# Fitting a nanobody to FabZ

The surface this nanobody covers on FabZ, a 3-hydroxyacyl-[acyl-carrier-protein] dehydratase from Rhodanobacteraceae, consists of loops, the start of a helix and a stretch of strand. All structures and binding effects here are computed rather than measured, so read them as predictions.

Target sequence: MTDTASFVRPLRFDANHPSFAGHFPGRPIVAGVLMLEQAAEALRTWRGLGVRQVIDAKFLAPLLPDEDARVELDALGGRRYRFVVRRDDDVLVKGTLEASE

Starting nanobody: EVQLVESGGRLVRTGGSLRLSCAASGLTFDAYLISWFRQAPGKEREVVADIVGSGSNTWHADFVKGRFTISRDNAKNTVYLQMNSLKPEDTAVYYCARINWAFGPVPDHWGQGTQVTVSS

Backbone model:
Amino acid sequence: MTDTASFVRPLRFDANHPSFAGHFPGRPIVAGVLMLEQAAEALRTWRGLGVRQVIDAKFLAPLLPDEDARVELDALGGRRYRFVVRRDDDVLVKGTLEASE
Amino acid sequence: EVQLVESGGRLVRTGGSLRLSCAASGLTFDAYLISWFRQAPGKEREVVADIVGSGSNTWHADFVKGRFTISRDNAKNTVYLQMNSLKPEDTAVYYCARINWAFGPVPDHWGQGTQVTVSS
């Protein structure tokens, strides 16, 4: 049996999402921590694993309300997983997770 | 210490152009937007444009689209606002701000502001 080495999960934040309250008038954006939470949820869905720590993360572009995006995970070996949040061809956030038991 | 210093504000006539600069020191750009805000007399500050500190992704408010362009020069650690086709309603103090969007869109540092006055 061949292990699956990657996983993809769609994500989208509705414009009515509670996290947008108190954002700039006329400039709502998805907070970066919410995208990290989606990467952690993707790992839980894919492997049943929690996240012990975020080894690194780079925030390259904001996600806006009602934009379709996806989390992509790749197993790196051991307890490490690469994550990328992508909108079309654009990388929004990328980094590395360390899984817990 | 984080410092943001705006420059370039002056009097220009309607239809004119002007470039504002925001020089940053003591900043890391990883999870930050660098934003231009403006405040006209008697009005609240409003966001004009922003740029991702770790890349080239930009955003412009609808009321300036096609007229203003935000950009950056990484070597000089400086963000610019090119303002074309200026109108009297663009008269305001323009502020540069840093926003840590990882945890919420609240500015954590502001510059002192630079006055732009557009005469008819």

Numbering is sequential along each chain, not by antibody convention, and residues belong to the binder unless marked as the target's. Initially, CDR3 lies against target H23, F24, I29, G32, V33 and F59, while CDR2 meets target R27 and F59 to A61. Each variant is built from and compared with the working design, the best so far.

## 1. V52S/A102M

What do V52S in CDR2 and A102M in CDR3 do together?

Prediction: Binding is essentially unchanged, so the starting design stays. S52 trades valine's packing against target L60 for a hydrogen bond to its backbone. M102 keeps alanine's backbone hydrogen bonds to target G32 and V33 and adds packing against both and target F59, without an evident net benefit.

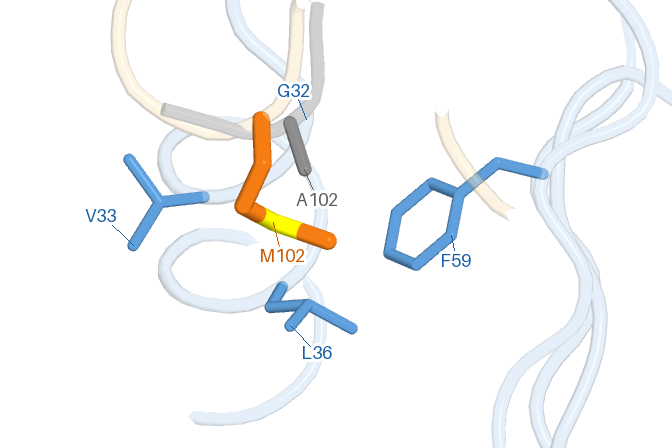
A102M beside target G32, V33, L36 and F59, with the old side chain gray, the new orange and target residues blue. The close-ups each come from a single predicted structure, whose polar contacts are dashed; a bond that most other predictions lack is treated as absent in the text.

## 2. W101Y/A102M

What if A102M accompanies its CDR3 neighbor W101Y?

Prediction: A large predicted gain makes this the working design. Y101 retains tryptophan's contacts with target I29, F59 and P62 and its backbone bond to target G32, but releases target A31 and A61. M102 again adds nonpolar packing. The smaller ring may seat the loop better alongside methionine, although neither replacement is tested alone.

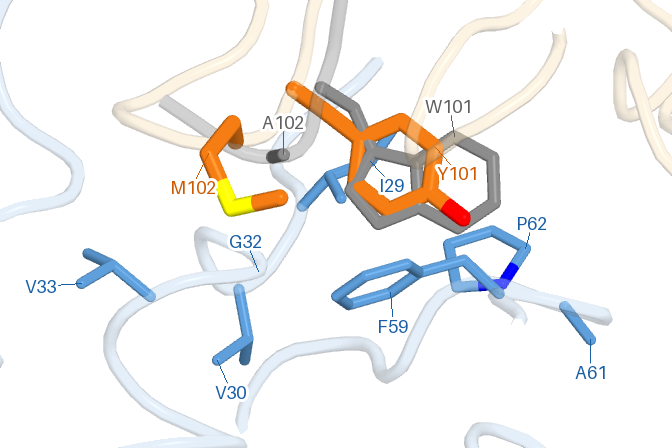
W101Y/A102M among target I29, G32, V33, F59 and P62.

## 3. G53P

How does CDR2 respond to G53P?

Prediction: Modeled affinity is much lower. Neither residue contacts the target steadily, but V52 loses target L60 and S54 loses its hydrogen bond to the target F59 backbone. Proline may restrict a loop shape that glycine permits.

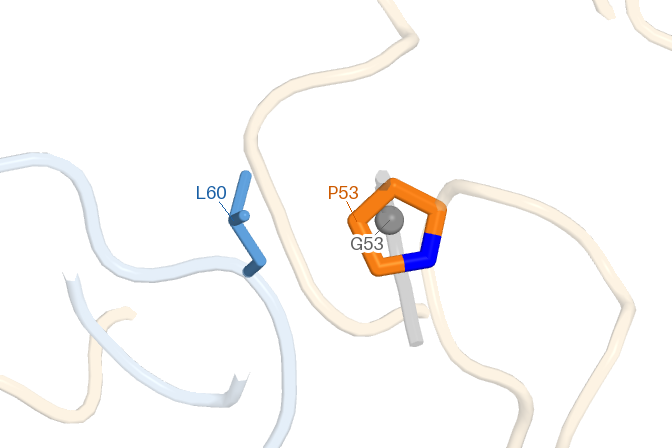
G53P near target L60, with the old binder overlaid on the new pose.

## 4. A31E

What follows from A31E in CDR1?

Prediction: This is expected to be a far weaker binder. Alanine rests against target F59, whereas glutamate finds no steady partner, and framework V47 also loses target F24. A carboxylate probably suits the aromatic surface less than a methyl group does.

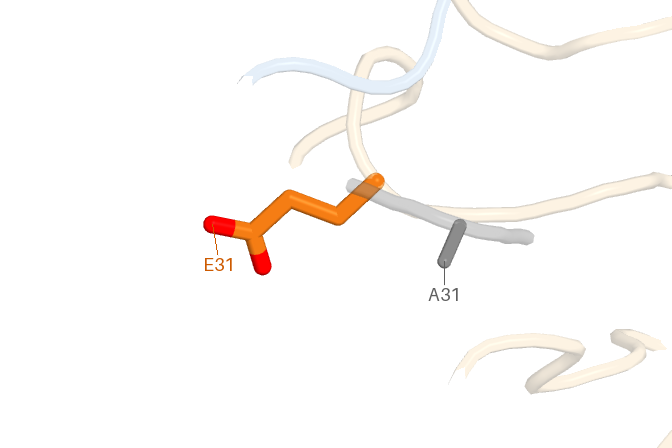
A31E, with the old binder overlaid on the new pose and no target residue close enough to draw.

## 5. L33E/N57V

How do L33E in CDR1 and N57V in CDR2 fare?

Prediction: Predicted binding is sharply reduced, and the nanobody cannot be placed reliably. In the working design, L33 grazes target R27 and I29, and N57 lies against target A61. Either replacement could be responsible.

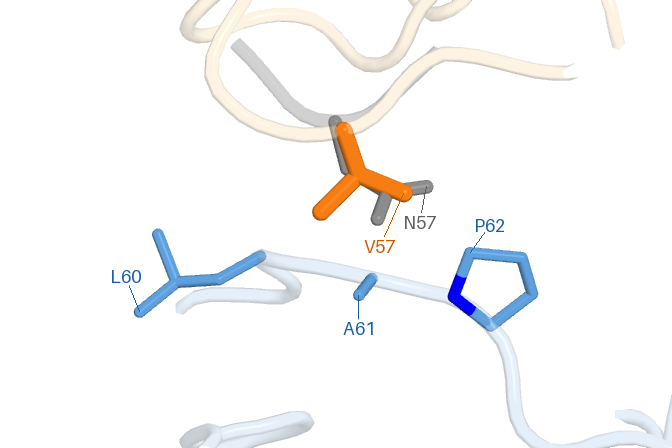
N57V overlaid on the earlier pose, near target L60, A61 and P62.

## 6. G53P/N100V

What happens when G53P joins N100V in CDR3?

Prediction: The predicted loss is large, with no dependable binding pose. Neither original residue has a steady target contact, suggesting an effect on loop shape. G53P is already unfavorable alone, so the role of N100V is unknown.

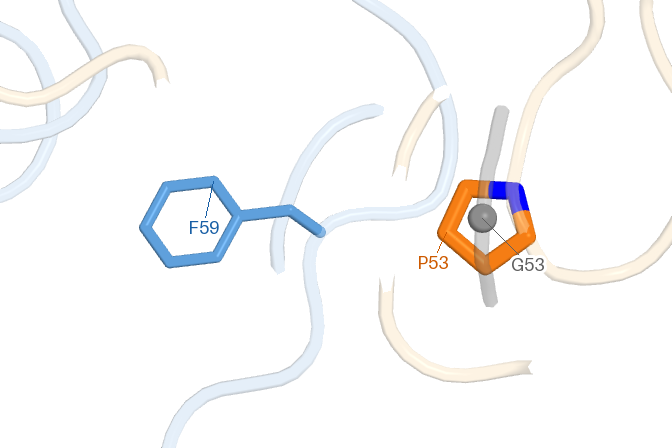
G53P overlaid on the earlier pose, near target F59.

## 7. L33H/V52S

What does pairing L33H with V52S do?

Prediction: The pair is predicted to weaken binding. The pose shifts: H33 meets target A61 and P62, whereas leucine brushes target R27 and I29, and S52 leaves target L60. Y32 and Y101 gain contacts, but these may not repay the loss of D50's salt bridge to target R27 and the contacts of A31 and S54 with target F59.

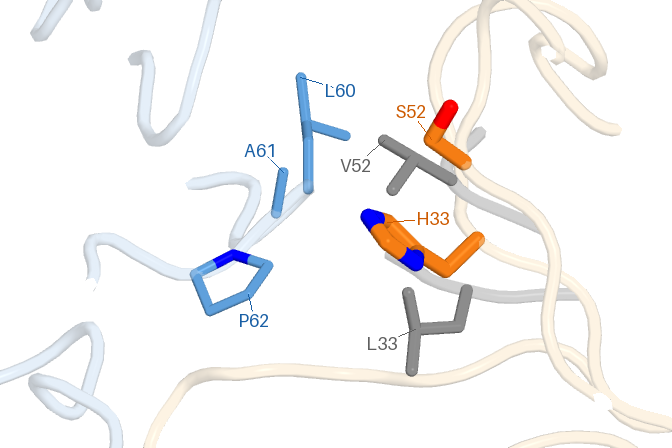
L33H/V52S near target L60, A61 and P62, with the old binder overlaid on the new pose.

## 8. V52S

How does V52S behave alone?

Prediction: Computed affinity is about the same, and valine stays. Packing against target L60 again becomes a hydrogen bond to its backbone, while S54 loses its bond to target F59. This roughly even trade implicates L33H, alone or in combination, in the preceding loss.

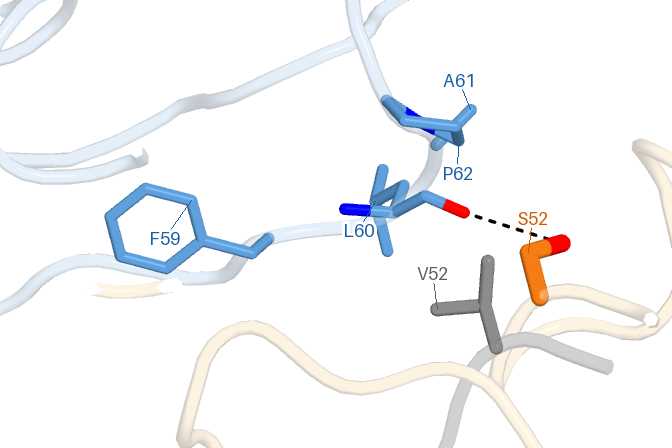
V52S beside target F59, L60, A61 and P62.

## 9. V52S/S56K

What if V52S comes with S56K, also in CDR2?

Prediction: Predicted binding holds level, so neither is kept. S52 only skims target L60 to P62. Unlike S56, which has no steady partner, K56 forms a salt bridge with target D90. The cost of drawing these charges away from water may cancel their attraction.

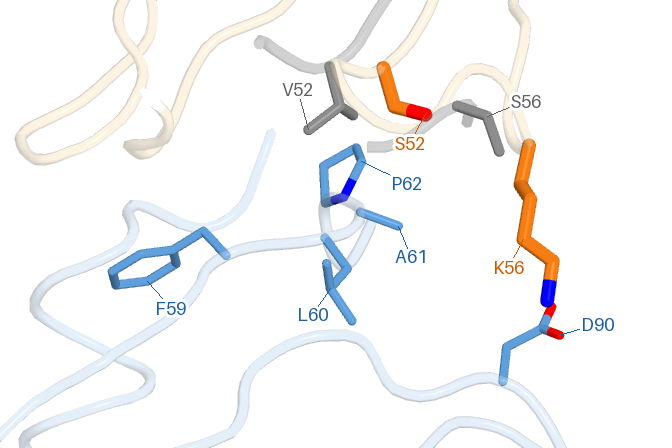
V52S/S56K with target F59 to P62 and D90.

## 10. N57R/M102G

What is the effect of N57R with M102G?

Prediction: Expected affinity is far lower, and no reliable complex emerges. Arginine puts bulk where N57 meets target A61, while glycine removes the side chain covering target G32, V33 and F59. Lost packing and a looser CDR3 are plausible causes, but the two replacements are not separated here.

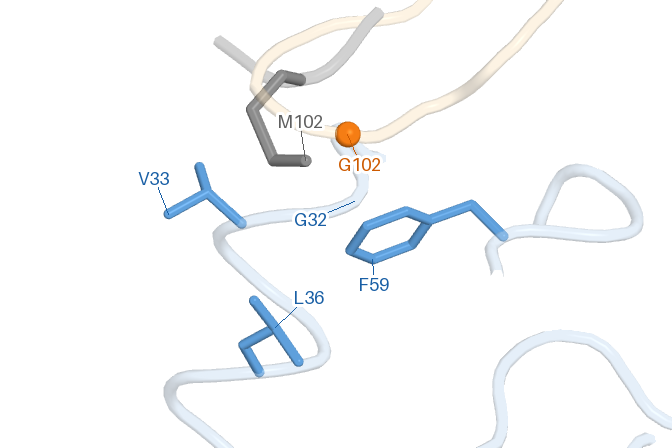
M102G beside target G32, V33, L36 and F59.

## 11. Y101D

How does Y101D affect binding?

Prediction: It is predicted to weaken binding greatly, leaving the pose uncertain. Tyrosine's ring lies among target I29, F59 and P62. Short, charged aspartate probably cannot fill this hydrophobic site, which both aromatic residues occupy.

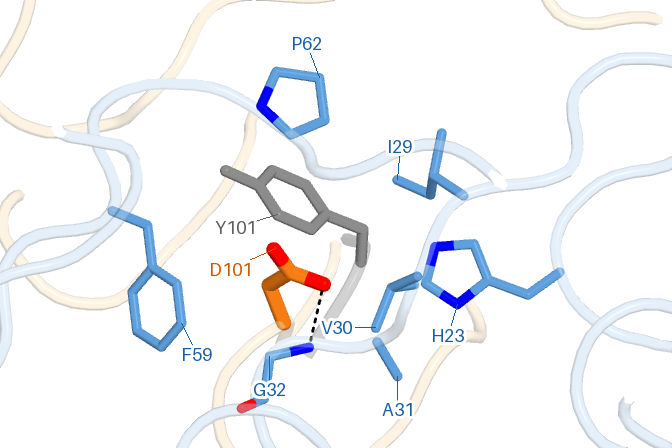
Y101D among target I29, G32, F59 and P62.

## 12. A31E/M102L

What results from combining A31E and M102L?

Prediction: A much weaker binder is expected. E31 keeps only a glancing contact with target F59. L102 preserves methionine's packing partners but loses the backbone bond to target G32, and D30 gains a salt bridge to target K58. Since A31E alone is costly, leucine cannot be judged separately.

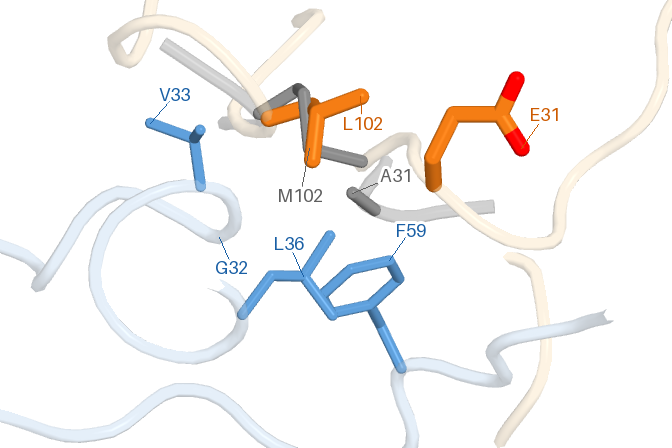
A31E/M102L with target G32, V33, L36 and F59.

## 13. S54Q

What does S54Q do in CDR2?

Prediction: Predicted binding is improved, and this becomes the working design. Serine's hydrogen bond to the target F59 backbone gives way to faint glutamine contacts with target K58, F59 and L60. P105 gains target I29, but it also does so in unfavorable variants, so the contacts do not explain the gain.

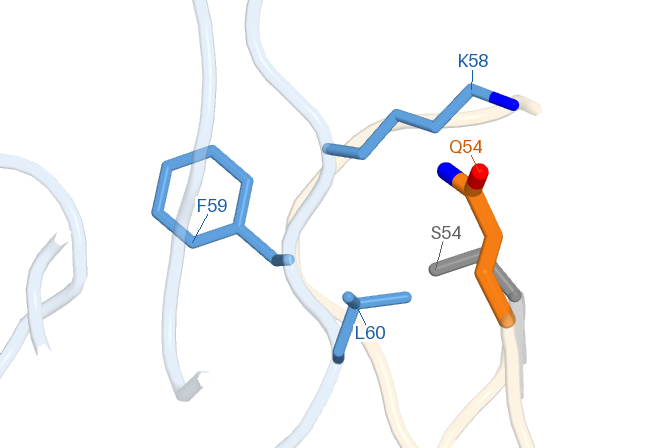
S54Q beside target K58, F59 and L60.

## 14. G55V/M102N

How does G55V in CDR2 combine with M102N?

Prediction: Modeled binding is greatly reduced, with no trustworthy pose. Valine may strain the loop where G55 brushes target L60, and polar asparagine may substitute poorly for methionine against target V33 and F59. Their shares are unresolved.

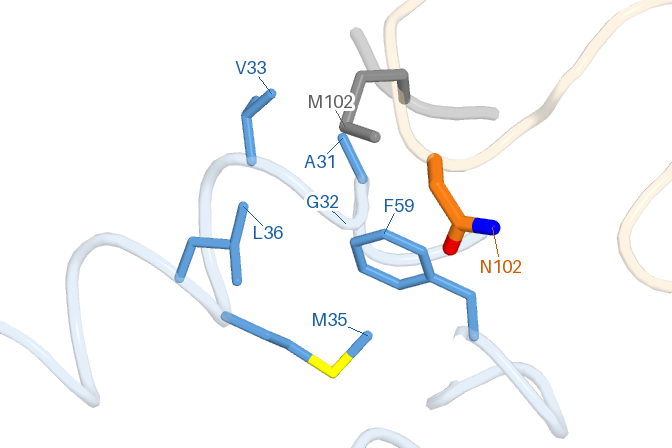
M102N among target G32, V33, M35, L36 and F59.

## 15. L33N

What happens with L33N alone?

Prediction: There is a large predicted loss, and the binder's placement becomes unclear. Leucine's light contacts with target R27 and I29 hardly account for this. Its hydrophobic bulk may support the binding loops, consistent with the variants containing L33E and L33H.

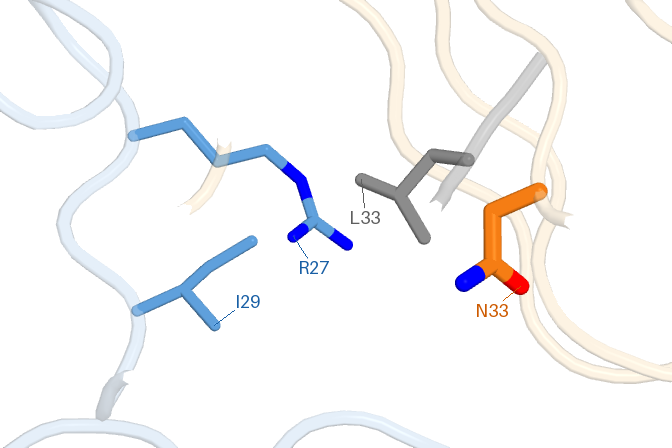
L33N near target R27 and I29.

## 16. N57R

How does N57R fare by itself?

Prediction: Computed affinity is lower, so asparagine stays. Arginine keeps the contact with target A61 and adds a salt bridge to target D90, but approaches target R87. Repulsion between the positive charges may outweigh the new pairing.

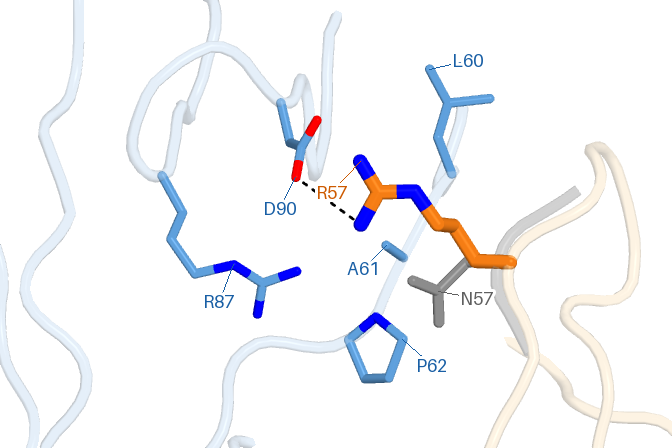
N57R with target A61, R87 and D90.

## What this target wants

The best design carries S54Q/W101Y/A102M. It is expected to be a much stronger binder than the start, with moderate confidence in its modeled interface.

Final nanobody: EVQLVESGGRLVRTGGSLRLSCAASGLTFDAYLISWFRQAPGKEREVVADIVGQGSNTWHADFVKGRFTISRDNAKNTVYLQMNSLKPEDTAVYYCARINYMFGPVPDHWGQGTQVTVSS

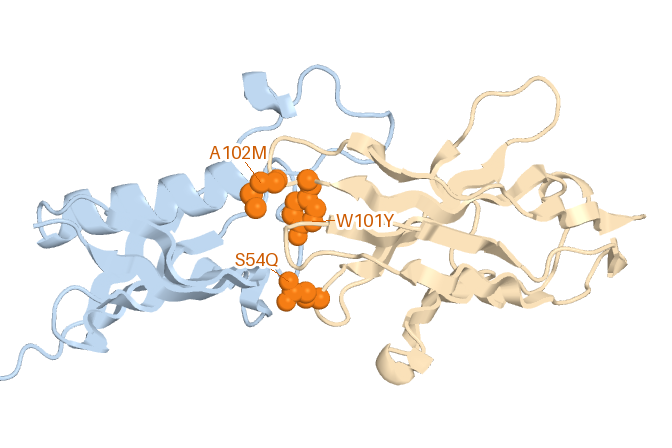
The final complex, with the target pale blue, the binder pale orange and side chains differing from the start as orange spheres.

The predictions favor an aromatic residue at 101 against target I29, F59 and P62, and a nonpolar chain at 102 against target V33 and F59. Tyrosine with methionine is the best pairing tried, and their backbones hydrogen-bond to the start of the target helix. The predictions also favor small A31, hydrophobic L33, flexible G53, glutamine at 54 and neutral N57, while 52 accepts valine or serine.

F37, V47, I99, P105 and P107 surround target F24, F103 meets target V33, and D50 and W59 engage target R27, although no replacement tests these positions.

The predictions argue against acidic residues at 31 or 101, polar residues at 33, proline at 53 and arginine at 57. Glycine and asparagine at 102 are suspect, but appear only alongside other replacements. On this largely nonpolar surface, an added salt bridge or hydrogen bond does not by itself ensure higher predicted affinity.